A proline in a target loop, just past the end of a helix, is the landmark of this site: side chains from separate helices of the binder gather around its ring. The target is a DUF3775 domain-containing protein from Thioalkalivibrio, and the design is a 93-residue minibinder. Nothing here is measured experimentally; the structures and the effects on binding are all computational predictions.

Target sequence: MPEPSNLLQVNPDIIQRLVDLARQIDSQEFTGIPEDPEVQAGSAEVVALTEQEFDSTADEFRSIINDLDPEQQQQVVALFRLGRGDYAFEEWEDALAEAREDWNVNTADYLLGHPMLSDSLTSGMILHGYSVE

Starting binder sequence: SKKKLSEEEIDYLVKIFVYAVRAFLDKSEKTSNPFFMFRKILNELIKKYKLRRKDAKKIIKKLMENEEFKELIEQLSGEPIEKIFDFIKAFLN

Predicted starting complex, target first:
Amino acid sequence: MPEPSNLLQVNPDIIQRLVDLARQIDSQEFTGIPEDPEVQAGSAEVVALTEQEFDSTADEFRSIINDLDPEQQQQVVALFRLGRGDYAFEEWEDALAEAREDWNVNTADYLLGHPMLSDSLTSGMILHGYSVE
Amino acid sequence: SKKKLSEEEIDYLVKIFVYAVRAFLDKSEKTSNPFFMFRKILNELIKKYKLRRKDAKKIIKKLMENEEFKELIEQLSGEPIEKIFDFIKAFLN
């Protein structure tokens, strides 16, 4: 029996973990952008967020994505693109077809390269009919 | 409240981006993860100026042509510039 094309082949708990990791990455702040570009406060504190915390969190995200099958990875990308607003809710099949066509072994780094990753994954899951905490 | 930006506003934000890169590098002279730096600066600009995706993409495209940015990225090392470009390719897609 063929599976319905709108079913996720990825355990929702796994996607929730990806969202949680993306929230950690997205919530880390950089304060080096001046409020007023004319202010030359040499003592303005540029707090460099720890690269180790980013690297560790990103490595776990990569590990989870890389353990998924290519079709599962394509569904995660399709969820991301749906949540980003590239596709309307009823266009899920088109989003999945594009993700299938674009797929390569660097799926995790593709996702990690986008700001607002957690918001996009969350919105995509909700639009696809799943709960996200 | 998201508003289309003029070319002058885009050019101004490119300058702000370069300033933020310089401030980050001055604080810590070298970074082992330029992807982290670029992503954080971009995310903060998007939040602070409520940028539309199209305007953020314009800023990034102009940033890739900016000679001061290229010089600053070379200060990191030959290895980090590739990670920045990989990030840029992902965001543009």
């Amino acid at each position: 029996m063929p599976e319905p094309s709108n079913l996720l082949q990825v355990n929702p708990d796994i996607i929730q973990r990806l969202v949680d990791l993306a929230r950690q990455i997205d919530s880390q702040e950089f304060t080096g952008i001046p409020e007023d570009p004319e202010v030359q406060a040499g003592s303005a504190e540029v707090v460099a967020l720890t690269e180790q915390e980013f690297d560790s969190t990103a490595d776990e995200f990569r590990s989870i994505i890389n353990d998924l099958d290519p079709e599962q990875q394509q569904q995660v990308v399709a969820l991301f693109r749906l949540g980003r607003g590239d596709y309307a809710f009823e266009e899920w099949e088109d989003a999945l077809a594009e993700a299938r066509e674009d797929w390569n072994v660097n799926t995790a780094d593709y996702l990690l390269g986008h700001p607002m990753l957690s918001d996009s994954l969350t919105s995509g899951m909700i639009l696809h009919g799943y709960s996200v905490e | 409240s998201k508003k289309k930006l003029s070319e002058e506003e885009i050019d101004y934000l490119v300058k702000i981006f370069v300033y933020a890169v310089r401030a980050f590098l001055d604080k810590s002279e070298k970074t082992s993860n330029p992807f982290f730096m670029f992503r954080k600066i971009l995310n903060e600009l998007i939040k602070k100026y409520k940028l539309r995706r199209k305007d953020a993409k314009k800023i990034i495209k102009k940033l890739m042509e900016n000679e001061e940015f290229k010089e600053l990225i070379e200060q990191l090392s030959g290895e980090p510039i590739e990670k920045i470009f990989d990030f840029i390719k992902a965001f543009l897609n």

The proline is target Pro115, which meets Arg39, Leu42, Asn43 and Ile46 of binder helix 2 and Phe91 of helix 5. Binder helices 1 and 2 also follow a target loop containing Phe30, Ile33 and Pro34, while the linker between them hydrogen-bonds to target Glu51 and Asp55. Each mutation is made in the binder and judged against the running best, initially the starting design.

Phe24Ile leaves predicted affinity about the same. The helix 1 phenylalanine only grazes target Phe30, Val46 and Glu51, whereas isoleucine settles against Phe30. A smaller hydrophobic group seems adequate in this setting, but it offers no advantage and is not kept.

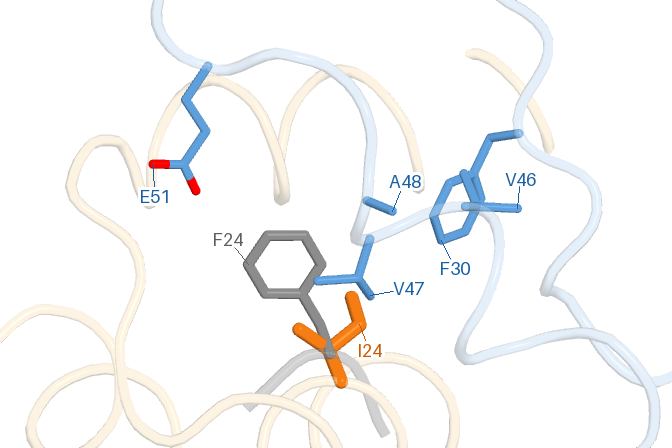
Phe24Ile is shown near target Phe30, Val46 and Glu51, with the old side chain gray, the new one orange and target residues blue. Here and below, any dashes link polar atoms that lie close in one sampled model; the description keeps to bonds found in a majority of the models.

Glu44Val is predicted to be harmless, without being helpful. The glutamate in helix 2 already lies against target Phe30; valine retains that contact and adds Ile33. Although a nonpolar side chain suits these neighbors, the extra packing brings no net gain, and Glu44 stays.

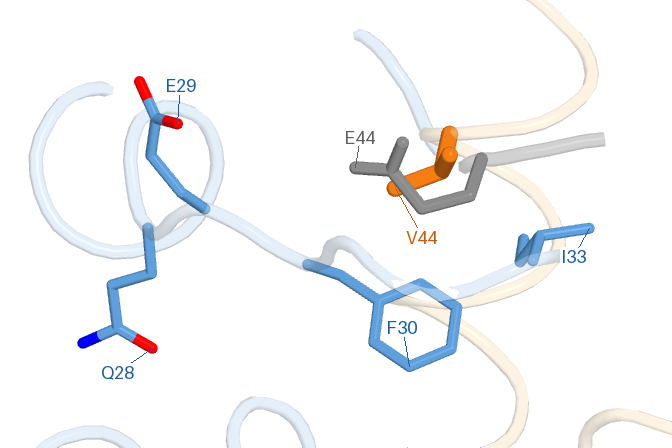
Glu44Val appears with target Gln28, Glu29, Phe30 and Ile33.

Lys27Ile performs on a par with the running best in silico. Lysine rests on target Val46, and isoleucine touches both Glu45 and Val46. Elsewhere, binder Phe87 gains target Leu112 while binder Phe35 loses Leu112 and Gly113, so gains and losses may cancel. The running best is unchanged.

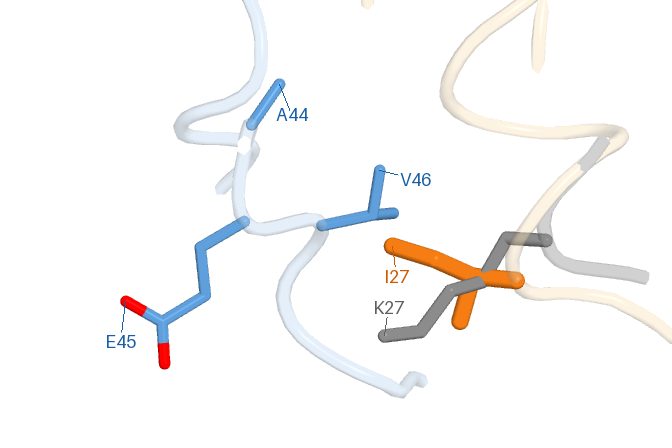
Lys27Ile is drawn beside target Ala44, Glu45 and Val46.

With Tyr19Trp, the modelled interface neither improves nor deteriorates. Tyrosine in helix 1 contacts target Pro34, and the broader indole covers Gly32 and Ile33 as well. Covering more of the target is not automatically a benefit, and the tyrosine is retained.

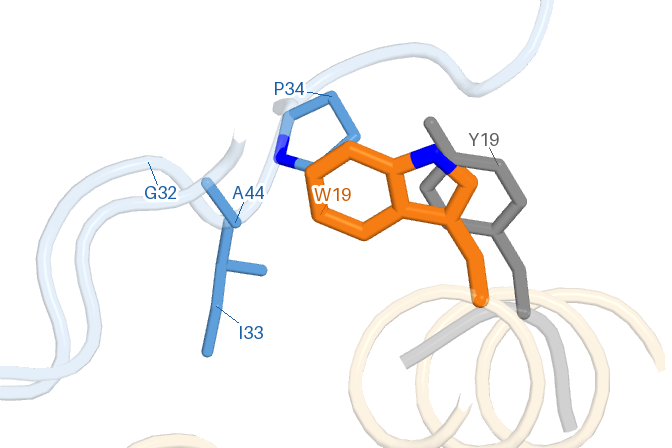
Tyr19Trp is shown with target Gly32, Ile33 and Pro34.

Arg53Leu is predicted to impair binding. The helix 3 arginine lies against target Arg84, a pairing of like charges that looks unfavorable. Yet the leucine mutant cannot be placed reliably on the target, so there are no new contacts to explain the loss. Arg53 remains.

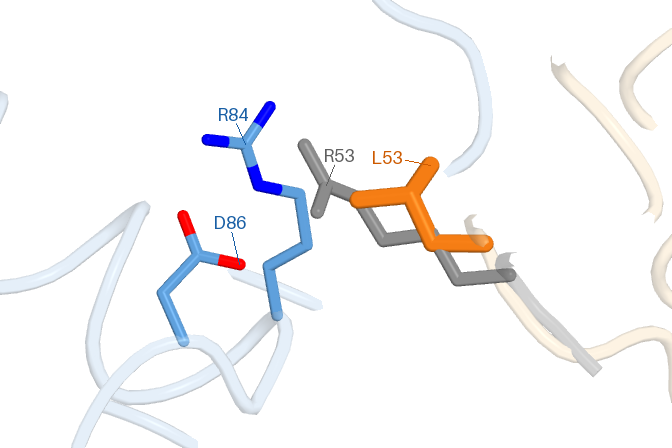
Target Arg84 and Asp86 accompany this view of Arg53Leu.

With Lys40Leu, predicted affinity rises sharply. Lysine in helix 2 hydrogen-bonds to the backbone of target Gln28 and contacts Gln28 and Leu49. Leucine gives up the hydrogen bond and nestles among target Gln28, Glu29, Phe30 and Val46. The likely reason for the gain is that a branched hydrocarbon can fit against the aromatic ring and the valine without the cost of stripping water from a charge. The linker adjusts too: binder Asn33 gains a backbone hydrogen bond to target Glu51 as binder Thr31 loses its bond there. This mutant becomes the running best.

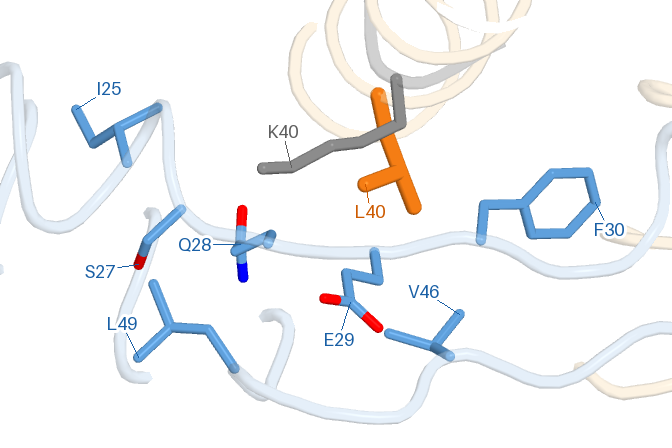
Lys40Leu is shown among target Gln28, Glu29, Phe30, Val46 and Leu49.

Ala23Asn makes little difference to predicted binding. Alanine in helix 1 hardly reaches target Ala44, while asparagine forms a hydrogen bond to the backbone of target Gly32. Binder Leu45 and Lys48 lose their contacts with target Ile33, which may offset the new bond. The mutation is not carried forward.

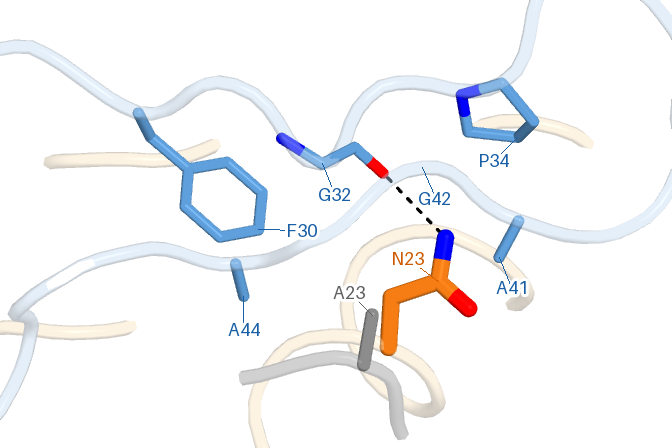
Ala23Asn appears near target Phe30, Gly32 and Ala44.

Phe91Ser is predicted to be very harmful. The phenyl ring lies against target His114 and Pro115, whereas serine merely brushes them and Gly113. A small polar group probably leaves this surface poorly covered. New polar contacts elsewhere, including a salt bridge from binder Arg53 to target Asp86, do not compensate, and Phe91 is kept.

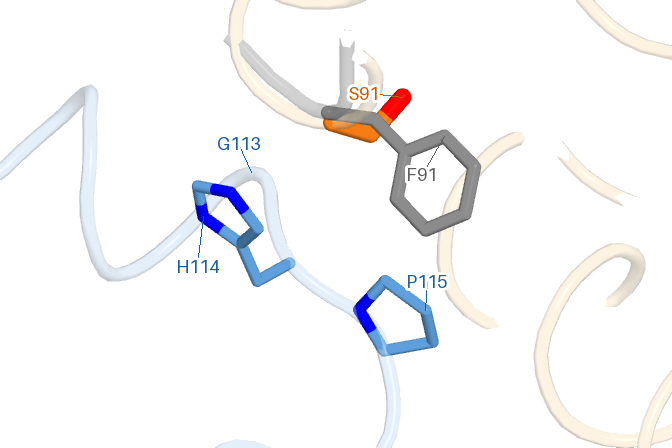
Phe91Ser is drawn with target Gly113, His114 and Pro115.

Arg39Gln underperforms by a wide margin in silico. Arginine in helix 2 leans on target Ile25, forms a salt bridge with Asp26 and hydrogen-bonds to the backbones of Leu112 and His114. Glutamine preserves the Ile25 and Leu112 contacts but loses the others. Being shorter and neutral, it presumably cannot stand in for a guanidinium group that serves both an acid and the backbone carbonyls around the end of a helix. The arginine stays.

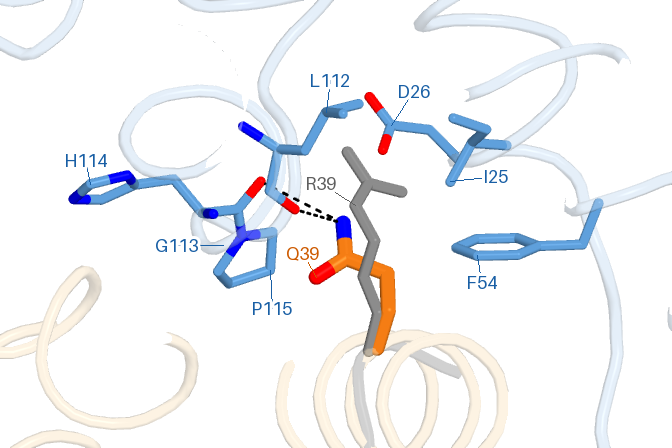
Arg39Gln is shown with target Ile25, Asp26, Leu112 and His114.

With Phe91Leu, the modelled interface deteriorates severely. Leucine contacts target Gly113 and His114 but lacks the phenylalanine's hold on Pro115. Next door, binder Ala90 loses its contact with target Tyr110 and its backbone hydrogen bond to His114. Together with the serine mutant, this suggests that the position needs the size and flat shape of the ring, and that hydrophobicity alone falls short. Phe91 again stays.

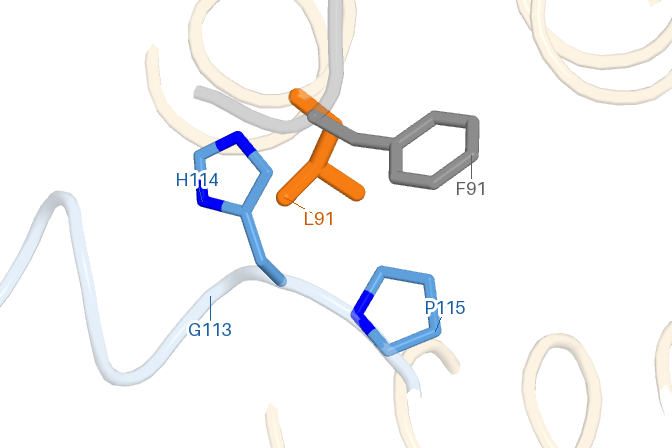
Target Gly113, His114 and Pro115 are drawn around Phe91Leu.

Lys27Ile, now made alongside Leu40, is predicted to improve binding. In this background the helix 1 lysine touches target Ala44, whereas isoleucine fits against Gly42, Ser43 and Val47, where a loop enters a helix. Binder Phe24 also gains target Val47, binder Arg39 gains Pro115, and binder Ser32 adds a hydrogen bond to Glu51, although some contacts with the target's Phe30 loop are lost. The same mutation is neutral in the starting design, so Leu40 plausibly alters the fit enough to give isoleucine a more suitable surface. Lys27Ile/Lys40Leu becomes the running best.

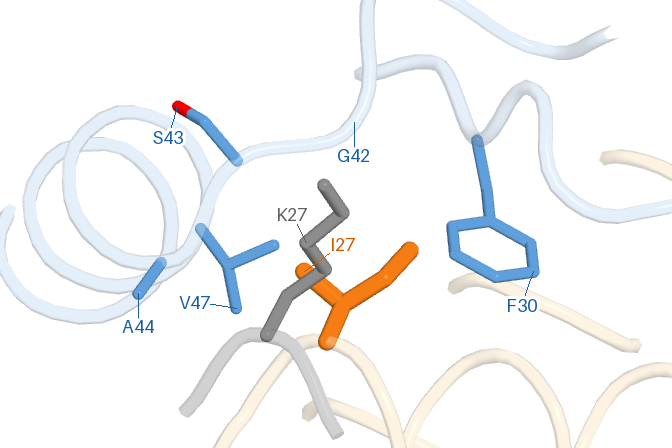
Lys27Ile appears with target Gly42, Ser43, Ala44 and Val47.

Predicted affinity falls steeply with Phe36Ala. The helix 2 phenylalanine spans Thr50, Glu51 and Phe54 on a target helix, and alanine reaches only Phe54. Binder Phe24 and Ile27 also lose packing. The large ring therefore seems both to cover this helical face and to support the neighboring contacts, and it is retained.

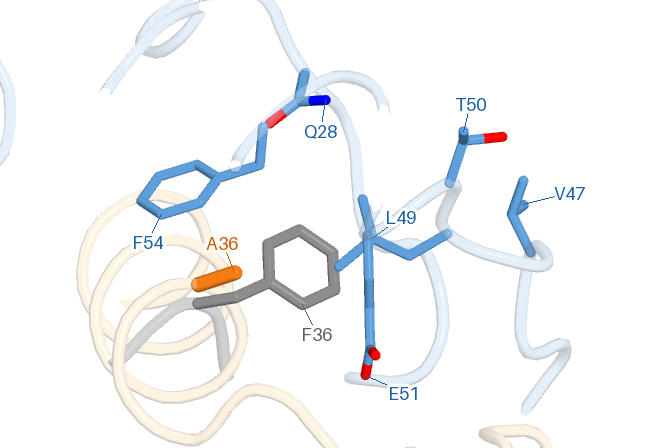
Phe36Ala is shown beside target Thr50, Glu51 and Phe54.

Asn93His is predicted to be harmless but brings no gain. Histidine at the binder's C-terminus loses the asparagine's packing against target Tyr110 while keeping the hydrogen bonds to Arg84 and Tyr110. Those bonds come from the binder's backbone, which probably explains the tolerance. Asn93 remains.

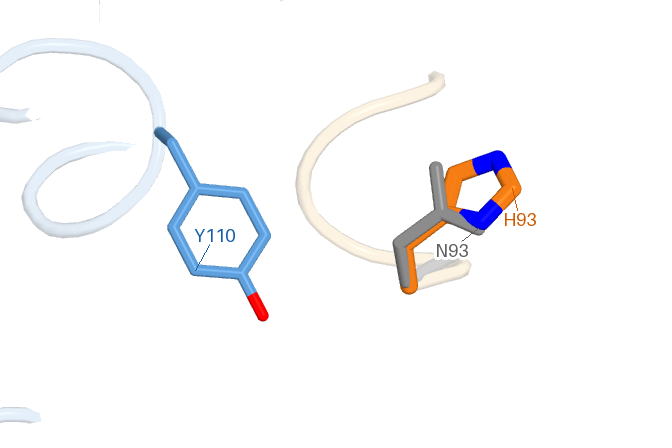
Asn93His is drawn next to target Tyr110.

Phe24Tyr underperforms the running best in silico. Phenylalanine now sits against target Phe30 and Val47; tyrosine keeps Phe30, trades Val47 for Val46 and hydrogen-bonds to Glu51. Meanwhile binder Ile27 loses target Gly42 and Ser43, and binder Phe36 loses Thr50. Accommodating the hydroxyl may cost more in packing than its bond returns, and the mutation is dropped.

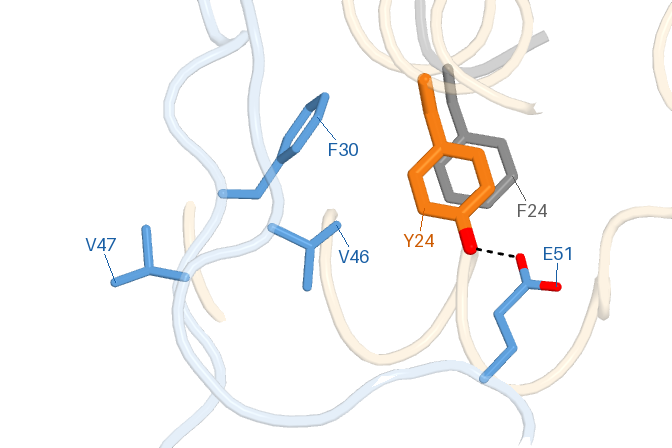
Phe24Tyr appears among target Phe30, Val46, Val47 and Glu51.

Asn43Asp is predicted to be harmful. Both side chains touch target Pro115, but asparagine also hydrogen-bonds to the backbone of target Asp26. Aspartate lacks the amide donor and places a negative charge near that acidic residue. The lost bond and the repulsion are likely causes, since the shape scarcely changes. Asn43 is kept.

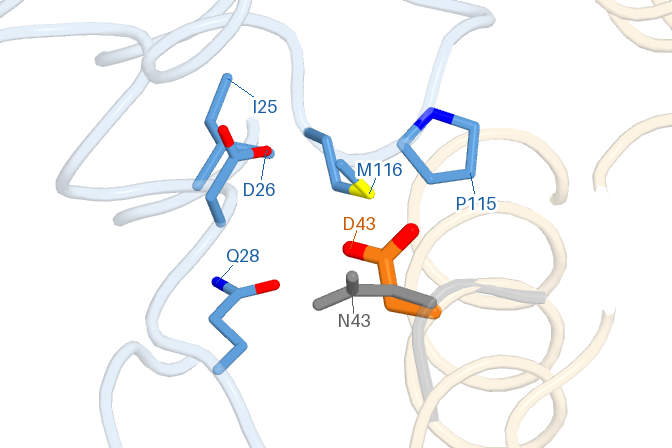
Asn43Asp is shown with target Asp26, Gln28 and Pro115.

Phe35Asp is predicted to impair binding greatly. In the running best, this helix 2 phenylalanine only skims target Arg62, and aspartate finds no lasting partner, so direct contacts do not explain the result. Binder Ile27 and Arg39 both lose packing, which hints at an indirect effect: the ring may support the binder's own structure, or an added negative charge may be unwelcome near this acidic target. Phe35 stays.

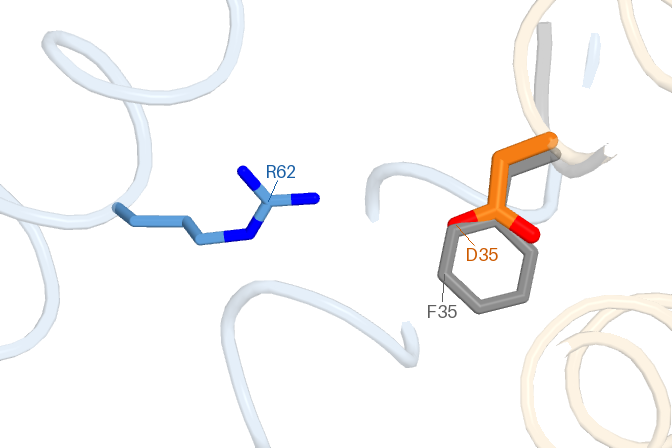
Phe35Asp is drawn with target Arg62.

With Ile27Leu, predicted affinity falls. Isoleucine's contacts with target Gly42, Ser43 and Val47 give way to a glancing touch on Val46, and binder Phe24 loses Val47 as well. The two side chains are isomers, so the difference points to shape, with branching close to the backbone apparently fitting better. Ile27 is retained.

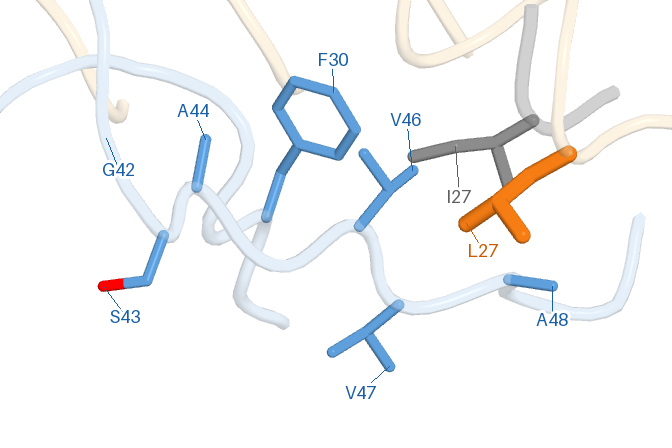
Ile27Leu appears beside target Gly42, Ser43, Val46 and Val47.

Ile16Leu roughly matches the running best in silico. Isoleucine in helix 1 touches target Pro34, and leucine adds Ile33, while binder Ile27 loses target Gly42. This position seems less sensitive to branching than position 27, and the mutation is not adopted.

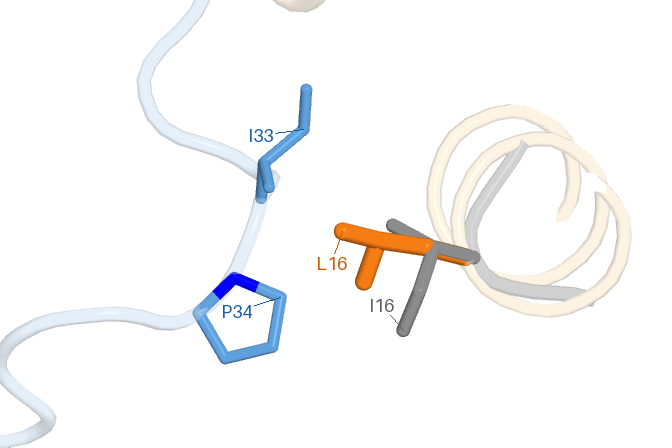
Ile16Leu is shown with target Ile33 and Pro34.

The best design overall is Lys27Ile/Lys40Leu, which far outperforms the starting design in silico and has a confidently modelled interface.

Final binder sequence: SKKKLSEEEIDYLVKIFVYAVRAFLDISEKTSNPFFMFRLILNELIKKYKLRRKDAKKIIKKLMENEEFKELIEQLSGEPIEKIFDFIKAFLN

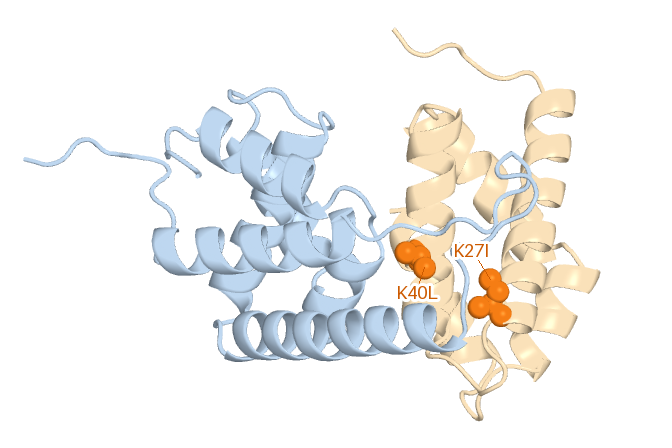
The whole final complex is shown with the target pale blue, the binder pale orange and the side chains introduced by Lys27Ile/Lys40Leu as orange spheres.

The predictions favor a binder that combines closely fitted nonpolar side chains with specific polar contacts, mostly along helix 2. Around target Asp26 and Pro115, they favor arginine at binder position 39 for its salt bridge and backbone bonds, a neutral hydrogen-bond donor at 43 and a phenyl ring at 91. Across the rest of the site, they favor leucine at 40 against target Phe30, phenylalanine at 36 against Thr50 and Phe54 and, once Leu40 is present, isoleucine at 27 and phenylalanine at 24 beside target Val47. Binder Phe35 and Arg53 are worth keeping even though their contacts do not show why, while the mutations tried at 16, 19, 23, 44 and 93 make little predicted difference.

The changes to avoid, on these predictions, are shrinking the rings at 36 and 91, replacing the arginines at 39 and 53, and placing an acid at 35 or 43. Even an added hydroxyl at 24 or a shifted branch at 27 is disfavored, and a new hydrogen bond or salt bridge should not be expected to repay the loss of good packing.